# Designing a nanobody against a RelE/ParE family toxin

The surface this nanobody covers is mostly helical, with a strand and a short loop at one edge, and it mixes hydrophobic side chains with exposed glutamates. It belongs to a type II toxin-antitoxin system RelE/ParE family toxin from Planctomycetota, and the sequence may be just one domain of that protein.

Target: MAQLRWSLQAAQDLEDICEFLARNSPQFACVFAQRAMTIIESIPDQPRLGSIVPEYNRPELRERLLYNYRIIYRLHGETVQIVTITHGARLLASDLLSEDG

Starting nanobody: QVQLVESGGGLVQAGGSLRLSCAASGRTSSIKSTGWFRQAPGKEREIVGAISLSYNIIYYADSVRGRVTISRDYAQNTVYLQMNSLKPEDTAVYYCAASSERGFAKLVQGELPHYWGQGTQVTVSS

Predicted starting complex, target first:
């Protein structure tokens, strides 16, 4: 089973998304958070189950989908790092592949 | 302005269970997240797990994932850490900590919270 690590960006993204959703539905924000955590905690069991991120087409950069959001993660040895959680309509930052951060 | 008091520590045999409590008092409405940390002798303090009180987002460190559960009692302003299948490696002083800022990410990364309890000793014997 791989180790799960959160980037600062991904943890902040989840909280920000929940704050945004809560403006219209506090109940849905909680459902979103619960389902996001369920998906993320499952990634170490089957790290290659997520699709390769098409923007970069690299086997170590993968995604899982939750509603209109993309949970982006990187495989590195025995580690799964949650890199960012972003809306499907947004462009990915060019520094997602940086090992430094 | 916020006081945190841990309780429930003690001596337990390996494979056993223990439930820690973190009772908050004072201006508890300002608390946005609560975390559990531990420090073994000669080691740095490390996160065990954390909860966002707004959305119940719960994080567990890899070293304890599958063996601990964080829960809360809204009426008593108390957050619990249930620990099962305890190992000698879990021996440490366990601290409750809380943050009044939005920034669950900071707590998850082990960044400094605003408030700390005084800690409770957990000792796991073989």

Every structure and binding effect here is predicted by computer, not measured in a laboratory. Residues are numbered sequentially along each chain, without an antibody numbering scheme.

The binder starts out touching the target mainly through two loops, CDR2 and CDR3. Each mutant is made from, and compared with, the best design so far, called the working design. Substitutions always belong to the binder.

## Y55L, Y59D and F104Y

In CDR2, Y55 rests on target C18, E19 and A29 and hydrogen-bonds to E19, while Y59 lies against target W6. The backbone of CDR3's F104 bonds to target E15. What happens when all three aromatic residues change?

The mutant comes out behind in the prediction and has no reliable pose. Losing two contacting rings may be responsible, but the effects cannot be separated.

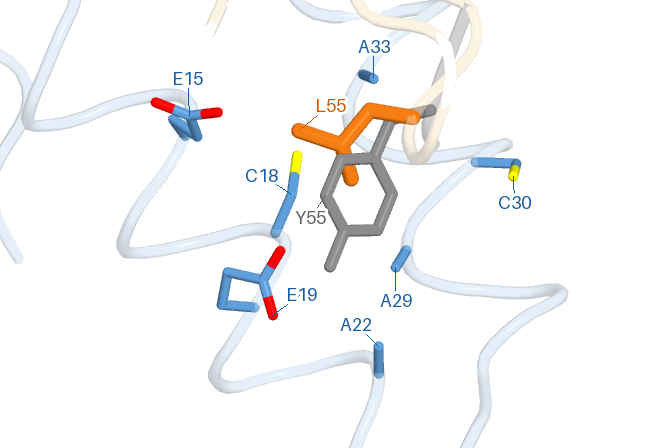
Y55L is laid onto the earlier pose near target C18, E19 and A29, with the old side chain gray, the new one orange and target residues blue. Only one of the repeated predictions is pictured each time, with dashes for its possible hydrogen bonds; the discussion ignores those that don't recur across predictions.

## S52N, S54R and K106R

In CDR2, S52 has no steady partner and S54 grazes target C30. CDR3's K106 brushes target L8. How do larger side chains fare here?

The calculation favors this mutant, which becomes the working design. N52 hydrogen-bonds to target E15, both arginines touch only lightly, and binder V108 settles against target W6. The new bond and added positive charge plausibly suit this acidic helix.

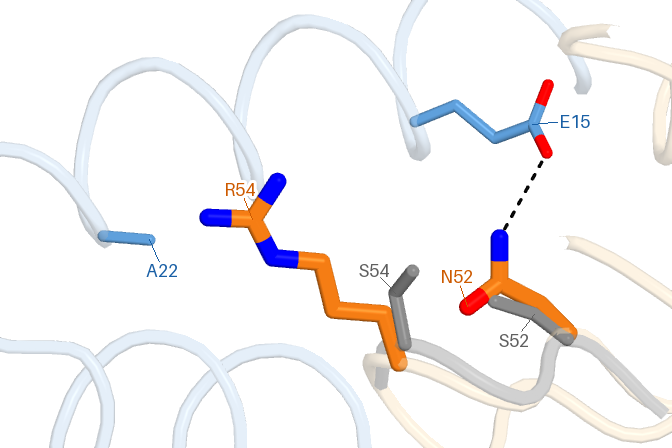
S54R and S52N are shown with target E15 and A22.

## Y55K and F104K

Y55 now contacts target C18, E19, A22 and A29 and bonds to the C18 backbone. F104 leans on target A11 and E15, keeping its backbone bond. Can lysines serve near these glutamates?

The mutant is expected to be a much weaker binder, and its placement is uncertain. Complementary charge apparently cannot replace the packing of the two rings.

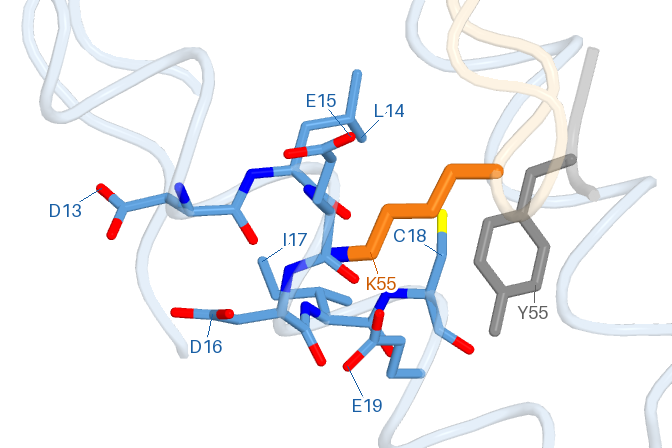
Y55K is overlaid on the earlier pose near target E15, C18 and E19.

## I58L

I58, in CDR2, only skims target M37 and E41. Does moving its branch point matter?

The prediction is about level, so I58 stays. L58 still skims M37. Binder F104 loses its bond to target E15 and V108 leaves target W6, with no evident net cost.

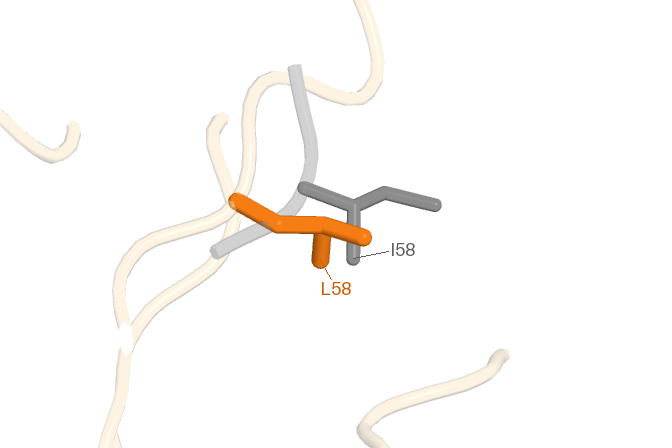
I58L is shown with no target residue close enough to draw.

## N56G and Q109N

CDR2's N56 has no steady contact. CDR3's Q109 touches target L8 and hydrogen-bonds to the backbone of target W6. What does shortening both do?

The calculation has no real preference, and neither substitution is kept. G56 has no partner either, while N109 stays against L8 and bonds to that residue's backbone, apparently an even trade.

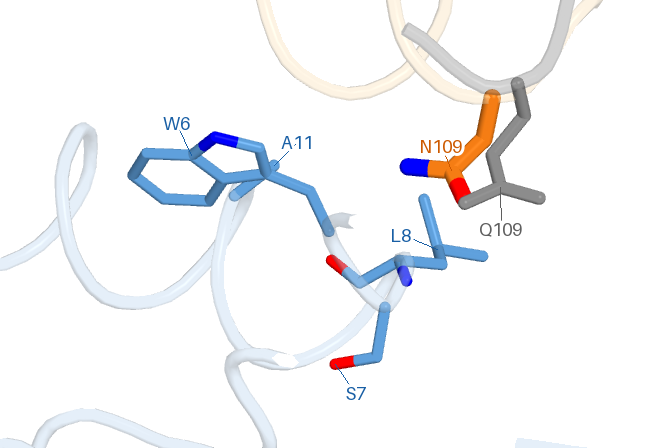
Q109N appears with target W6, S7, L8 and A11.

## R54E

R54 lightly touches target A22 and C30. What if its charge is reversed?

Predicted binding is about the same, and R54 remains. E54 sits near the like-charged target E19, and binder F104 loses its packing on target A11. The contacts do not explain why this is tolerated.

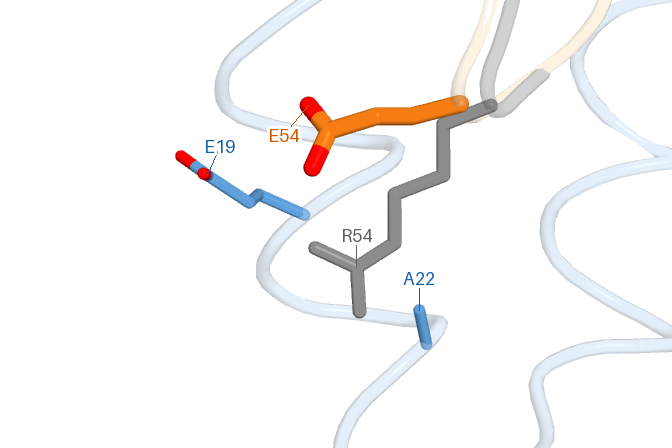
R54E appears with target E19 and A22.

## N56G and A105R

N56 still lacks a partner, and CDR3's small A105 sits against target A11 and Q12. How does the binder take a glycine at one site and an arginine at the other?

This mutant comes out far ahead in the prediction and becomes the working design. R105 lies along target L8 and Q12, hydrogen-bonds to Q9, and bonds to Q12 through its own backbone. G56 just grazes target M37.

The pose shifts: binder Y55, I57 and Y59 gain target A33, E15 and L8 respectively, while the contacts with A22, M37 and W6 made by Y55, I57 and V108 disappear. Arginine's long stem and polar tip probably suit this mixed patch, though glycine may help the loop adjust.

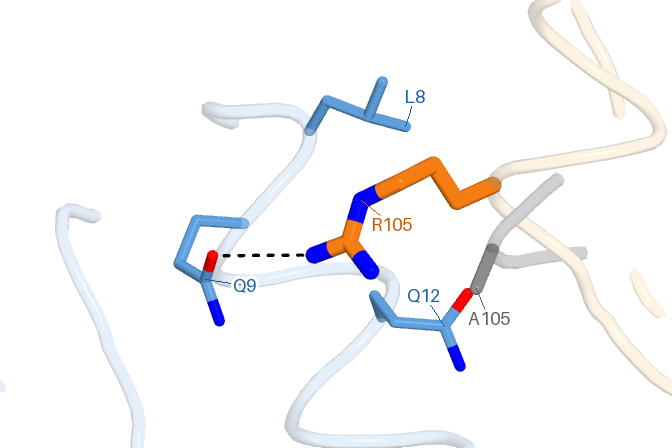
A105R is shown with target L8, Q9 and Q12, the old binder laid onto the new pose.

## S99L and L112K

Neither S99 nor L112, both in CDR3, steadily touches the target. Will changing them register?

The calculation disfavors the pair. The new residues make no steady contact either, yet binder F104 loses its backbone bond to target Q12 and R105 its bond to target Q9. An indirect change in loop shape could explain this.

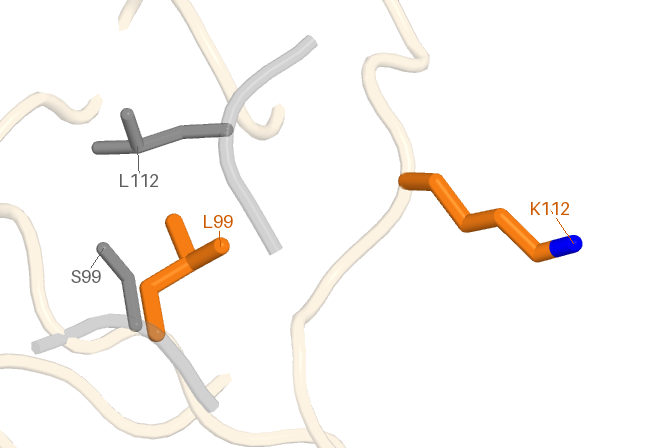
S99L and L112K are shown with no target residue within drawing range.

## R54K and I57V

R54 brushes target E19, P26 and C30, while CDR2's I57 fits against target A11, L14 and E15. What comes of two conservative changes?

A weaker binder is expected. K54 brushes only E19, V57 no longer reaches E15, and binder R105 comes off target L8. The smaller side chains may fill the interface less well.

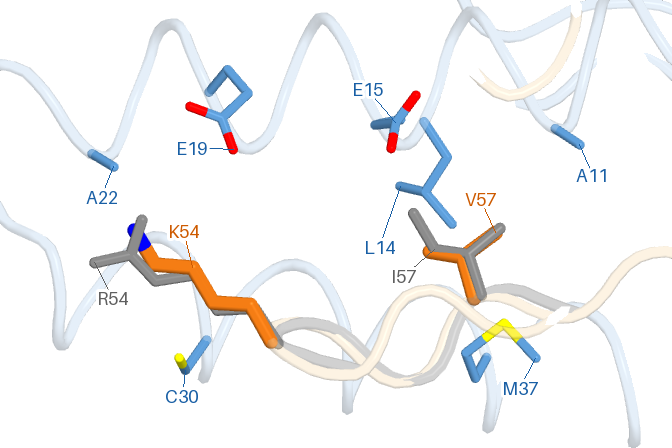
I57V and R54K appear with target A11, L14, E15, E19 and C30.

## Y55Q, I57L and R102Q

Y55 spans target C18, E19, A29, C30 and A33 and bonds to E19. I57 covers target A11, L14 and E15, and CDR3's R102 rests on target E19. Can two glutamines and a leucine stand in?

The mutant falls far behind in the prediction, with no dependable pose. Glutamine can hydrogen-bond but offers neither a ring nor a charge, which may matter, as may the reshaped side chain at 57.

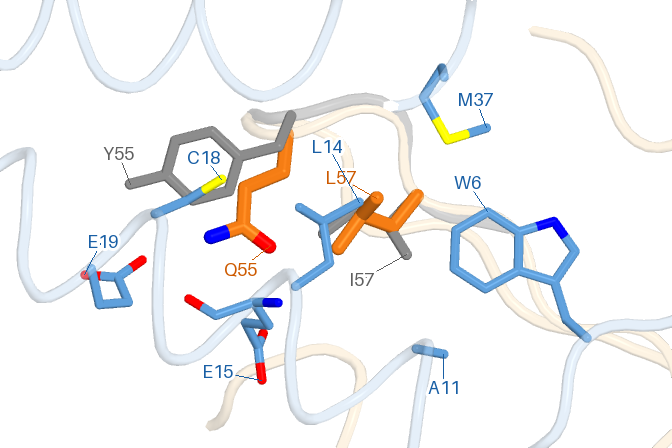
Y55Q and I57L are overlaid on the earlier pose near target A11, L14, C18 and E19.

## R54K, Y59N and R105L

R54 makes only glancing contacts, Y59 lies on target S7 and L8, and R105 engages target L8, Q9 and Q12. How does this combination fare?

It is strongly disfavored by the calculation, which cannot place it confidently. Leucine cannot make arginine's side-chain hydrogen bond and asparagine offers less surface than tyrosine, so there are several possible causes.

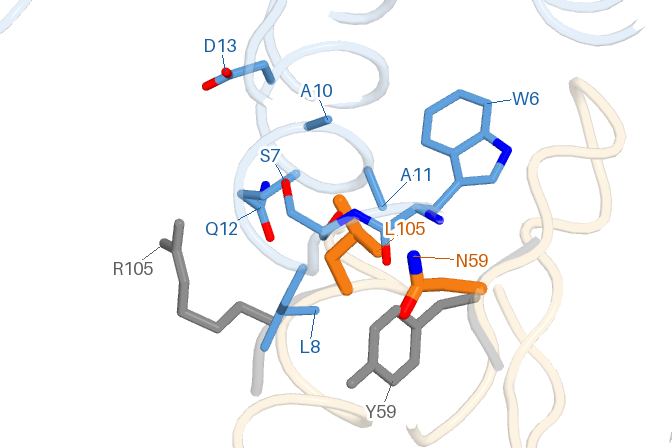
R105L and Y59N are overlaid on the earlier pose near target S7, L8 and Q12.

## Y55I and R105L

Y55 and R105 both combine packing with hydrogen bonds, around target E19 and Q12 respectively. Are purely hydrophobic side chains enough?

The expected result is a much weaker binder without a settled pose. Shape and polar groups seem to matter at one or both sites.

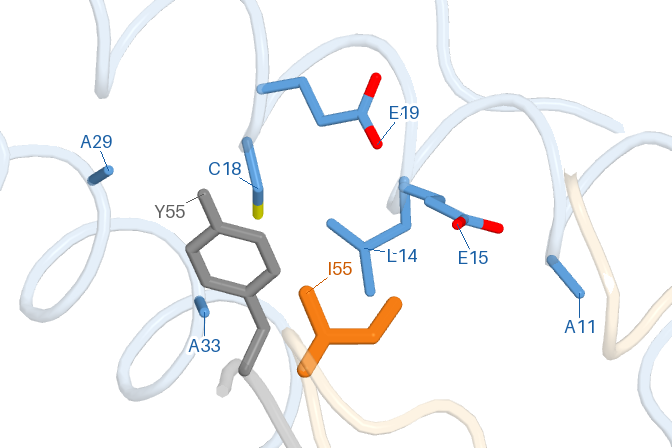
Y55I appears with target C18, E19, A29 and A33.

## Y59F and R102K

Y59 contacts target S7 and L8, and R102 contacts target E19. One keeps its ring and the other its charge, so what changes?

The prediction puts this mutant far behind. F59 merely grazes target W6, and K102 hardly reaches E19. Binder F104 loses its bond to target Q12, and R105 lets go of target L8 and Q9. The hydroxyl, the guanidinium group or both may help seat the loops.

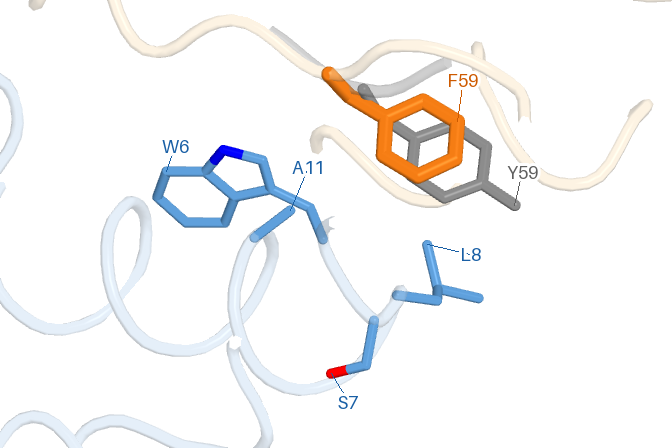
Y59F appears with target W6, S7, L8 and A11.

## I57L

I57 nestles against target A11, L14 and E15. What does its isomer do alone?

The calculation strongly disfavors leucine. L57 keeps L14 but trades A11 and E15 for target A33 and M37, and the pose shifts. Binder Y55 loses A33 and Y59 loses target L8, while framework D62 and R65 gain contacts at the target's N-terminus. Isoleucine's particular shape probably helps set the binder's position.

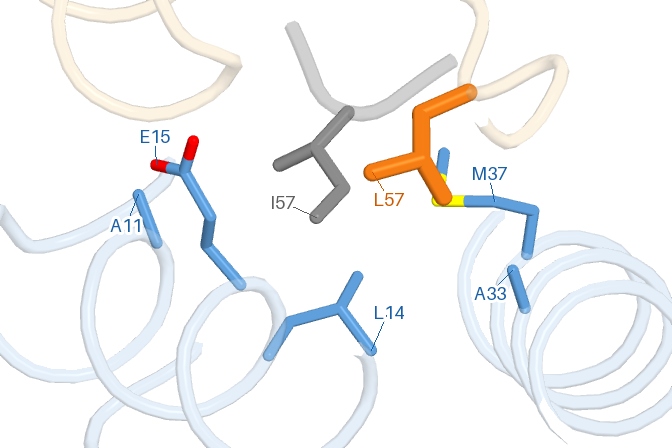
I57L appears with target A11, L14, E15, A33 and M37.

## I57W and F104N

Both I57 and F104 touch target A11 and E15, and the F104 backbone bonds to target Q12 and E15. What if the first grows and the second shrinks?

A far weaker binder is expected, with no trustworthy pose. Tryptophan may crowd the helix, and asparagine may leave a gap.

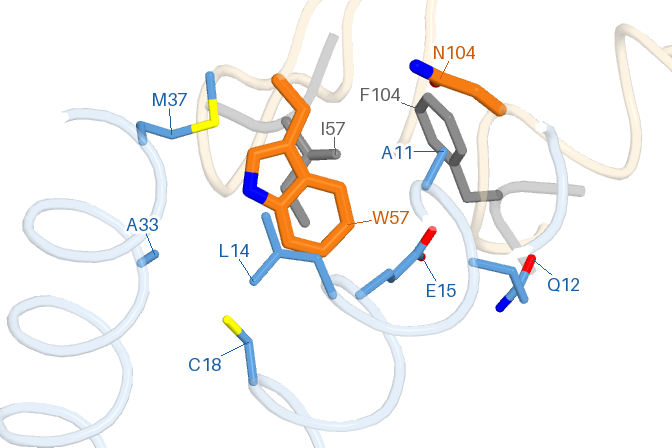
I57W and F104N appear with target A11, Q12, L14 and E15.

## I58K and G110P

I58 now brushes target W6, and CDR3's G110 has no steady contact. What do a charge and a rigid ring bring?

The mutant comes out ahead in the prediction and is carried forward. K58 still only brushes W6 and P110 has no partner, but framework D62 gains contact with target R5. Proline might steady CDR3, though the contacts explain little and neither substitution is tested alone.

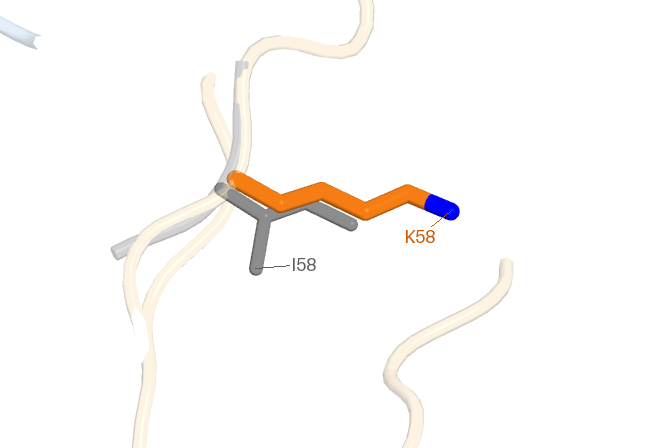
I58K is shown with no target residue near enough to include.

## Y55K

Y55 covers target C18, E19, A29, C30 and A33, bonding to E19 and the C18 backbone. Can lysine replace it when nothing else changes?

The mutant is heavily disfavored by the calculation and lacks a convincing pose. This time the loss belongs to position 55 alone. A flexible chain presumably cannot match a broad ring with a hydrogen-bonding tip.

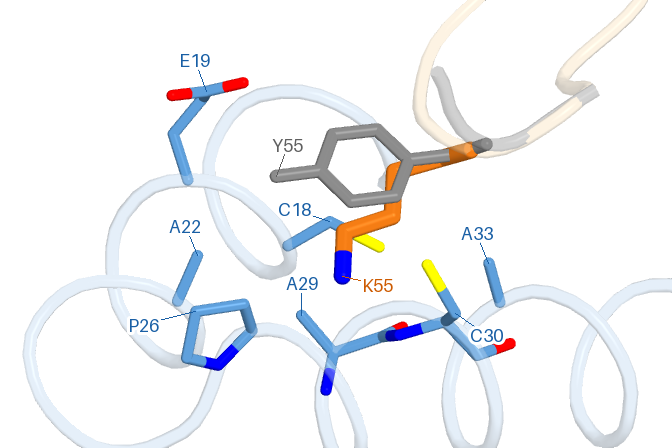
Y55K is overlaid on the earlier pose near target C18, E19, A29, C30 and A33.

## G103R

CDR3's G103 lies lightly against target Q12 and E15. What does an arginine do beside this acidic stretch?

It comes out far behind in the prediction, even though R103 forms a salt bridge with target D16. The loop may need glycine's small size or backbone freedom to approach the helix.

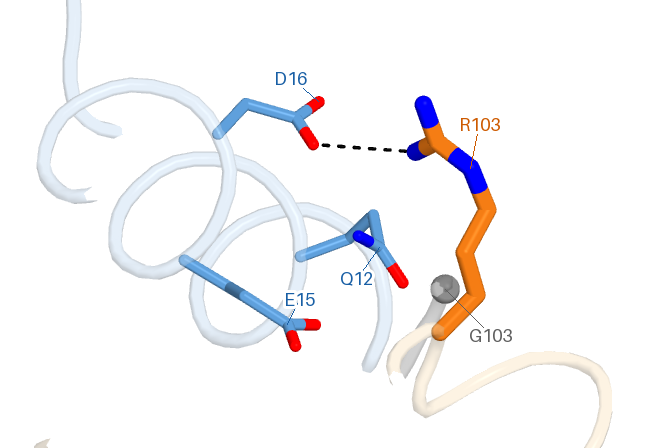
G103R appears with target Q12, E15 and D16.

## L112K

L112 has no steady target contact. What does lysine do here without S99L?

This mutant is expected to be a stronger binder and becomes the working design. K112 has no partner, but binder Y59 gains packing on target S7, so the benefit looks indirect. S99L may have caused the earlier setback, although the surrounding design has since changed.

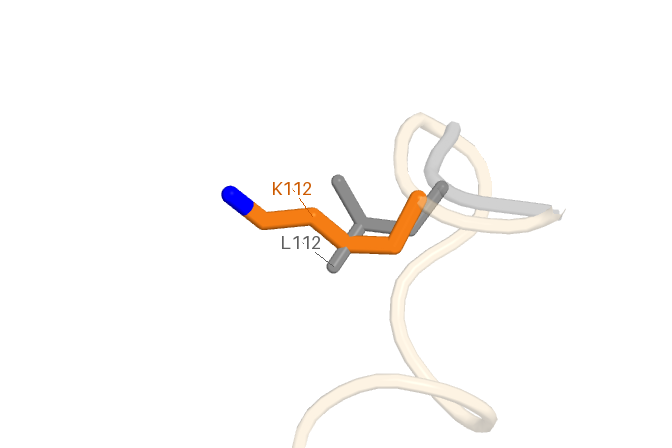
L112K is shown with no target residue close enough to draw.

## The resulting nanobody

The best design overall carries S52N, S54R, N56G, I58K, A105R, K106R, G110P and L112K. It is far ahead of the start in the prediction, and its modelled interface is confident.

Final nanobody: QVQLVESGGGLVQAGGSLRLSCAASGRTSSIKSTGWFRQAPGKEREIVGAINLRYGIKYYADSVRGRVTISRDYAQNTVYLQMNSLKPEDTAVYYCAASSERGFRRLVQPEKPHYWGQGTQVTVSS

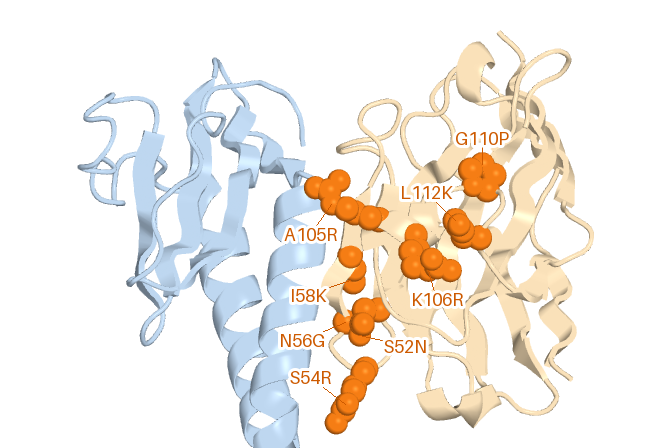
The whole final complex shows the target in pale blue, the binder in pale orange and side chains that differ from the start as orange spheres.

## What this target wants from a binder

The predictions favor close packing along the target's helical face. Tyrosine at binder position 55 covers target C18, E19, A29, C30 and A33, and every mutant replacing it falls behind. Isoleucine at 57 fits target A11, L14 and E15, where even leucine is disfavored. Y59, F104 and V108 extend the packing toward target S7, L8 and A11, although the first two change only in combinations and V108 is untested.

Polar partners complete the modelled interface. Target E15 takes hydrogen bonds from binder N52 and the backbones of G103 and F104, while target E19 forms salt bridges with binder R54 and R102. Arginine at 105 suits target L8, Q9 and Q12, and framework D62 pairs with target R5.

The calculations argue against swapping the ring at 55 or the glycine at 103 for a positive charge just because acidic residues are near, and against assuming that a similar side chain is an equivalent one. They leave more room at the edges, where positions 54 and 58 tolerate change and lysine at 112 is favored without steadily touching the target.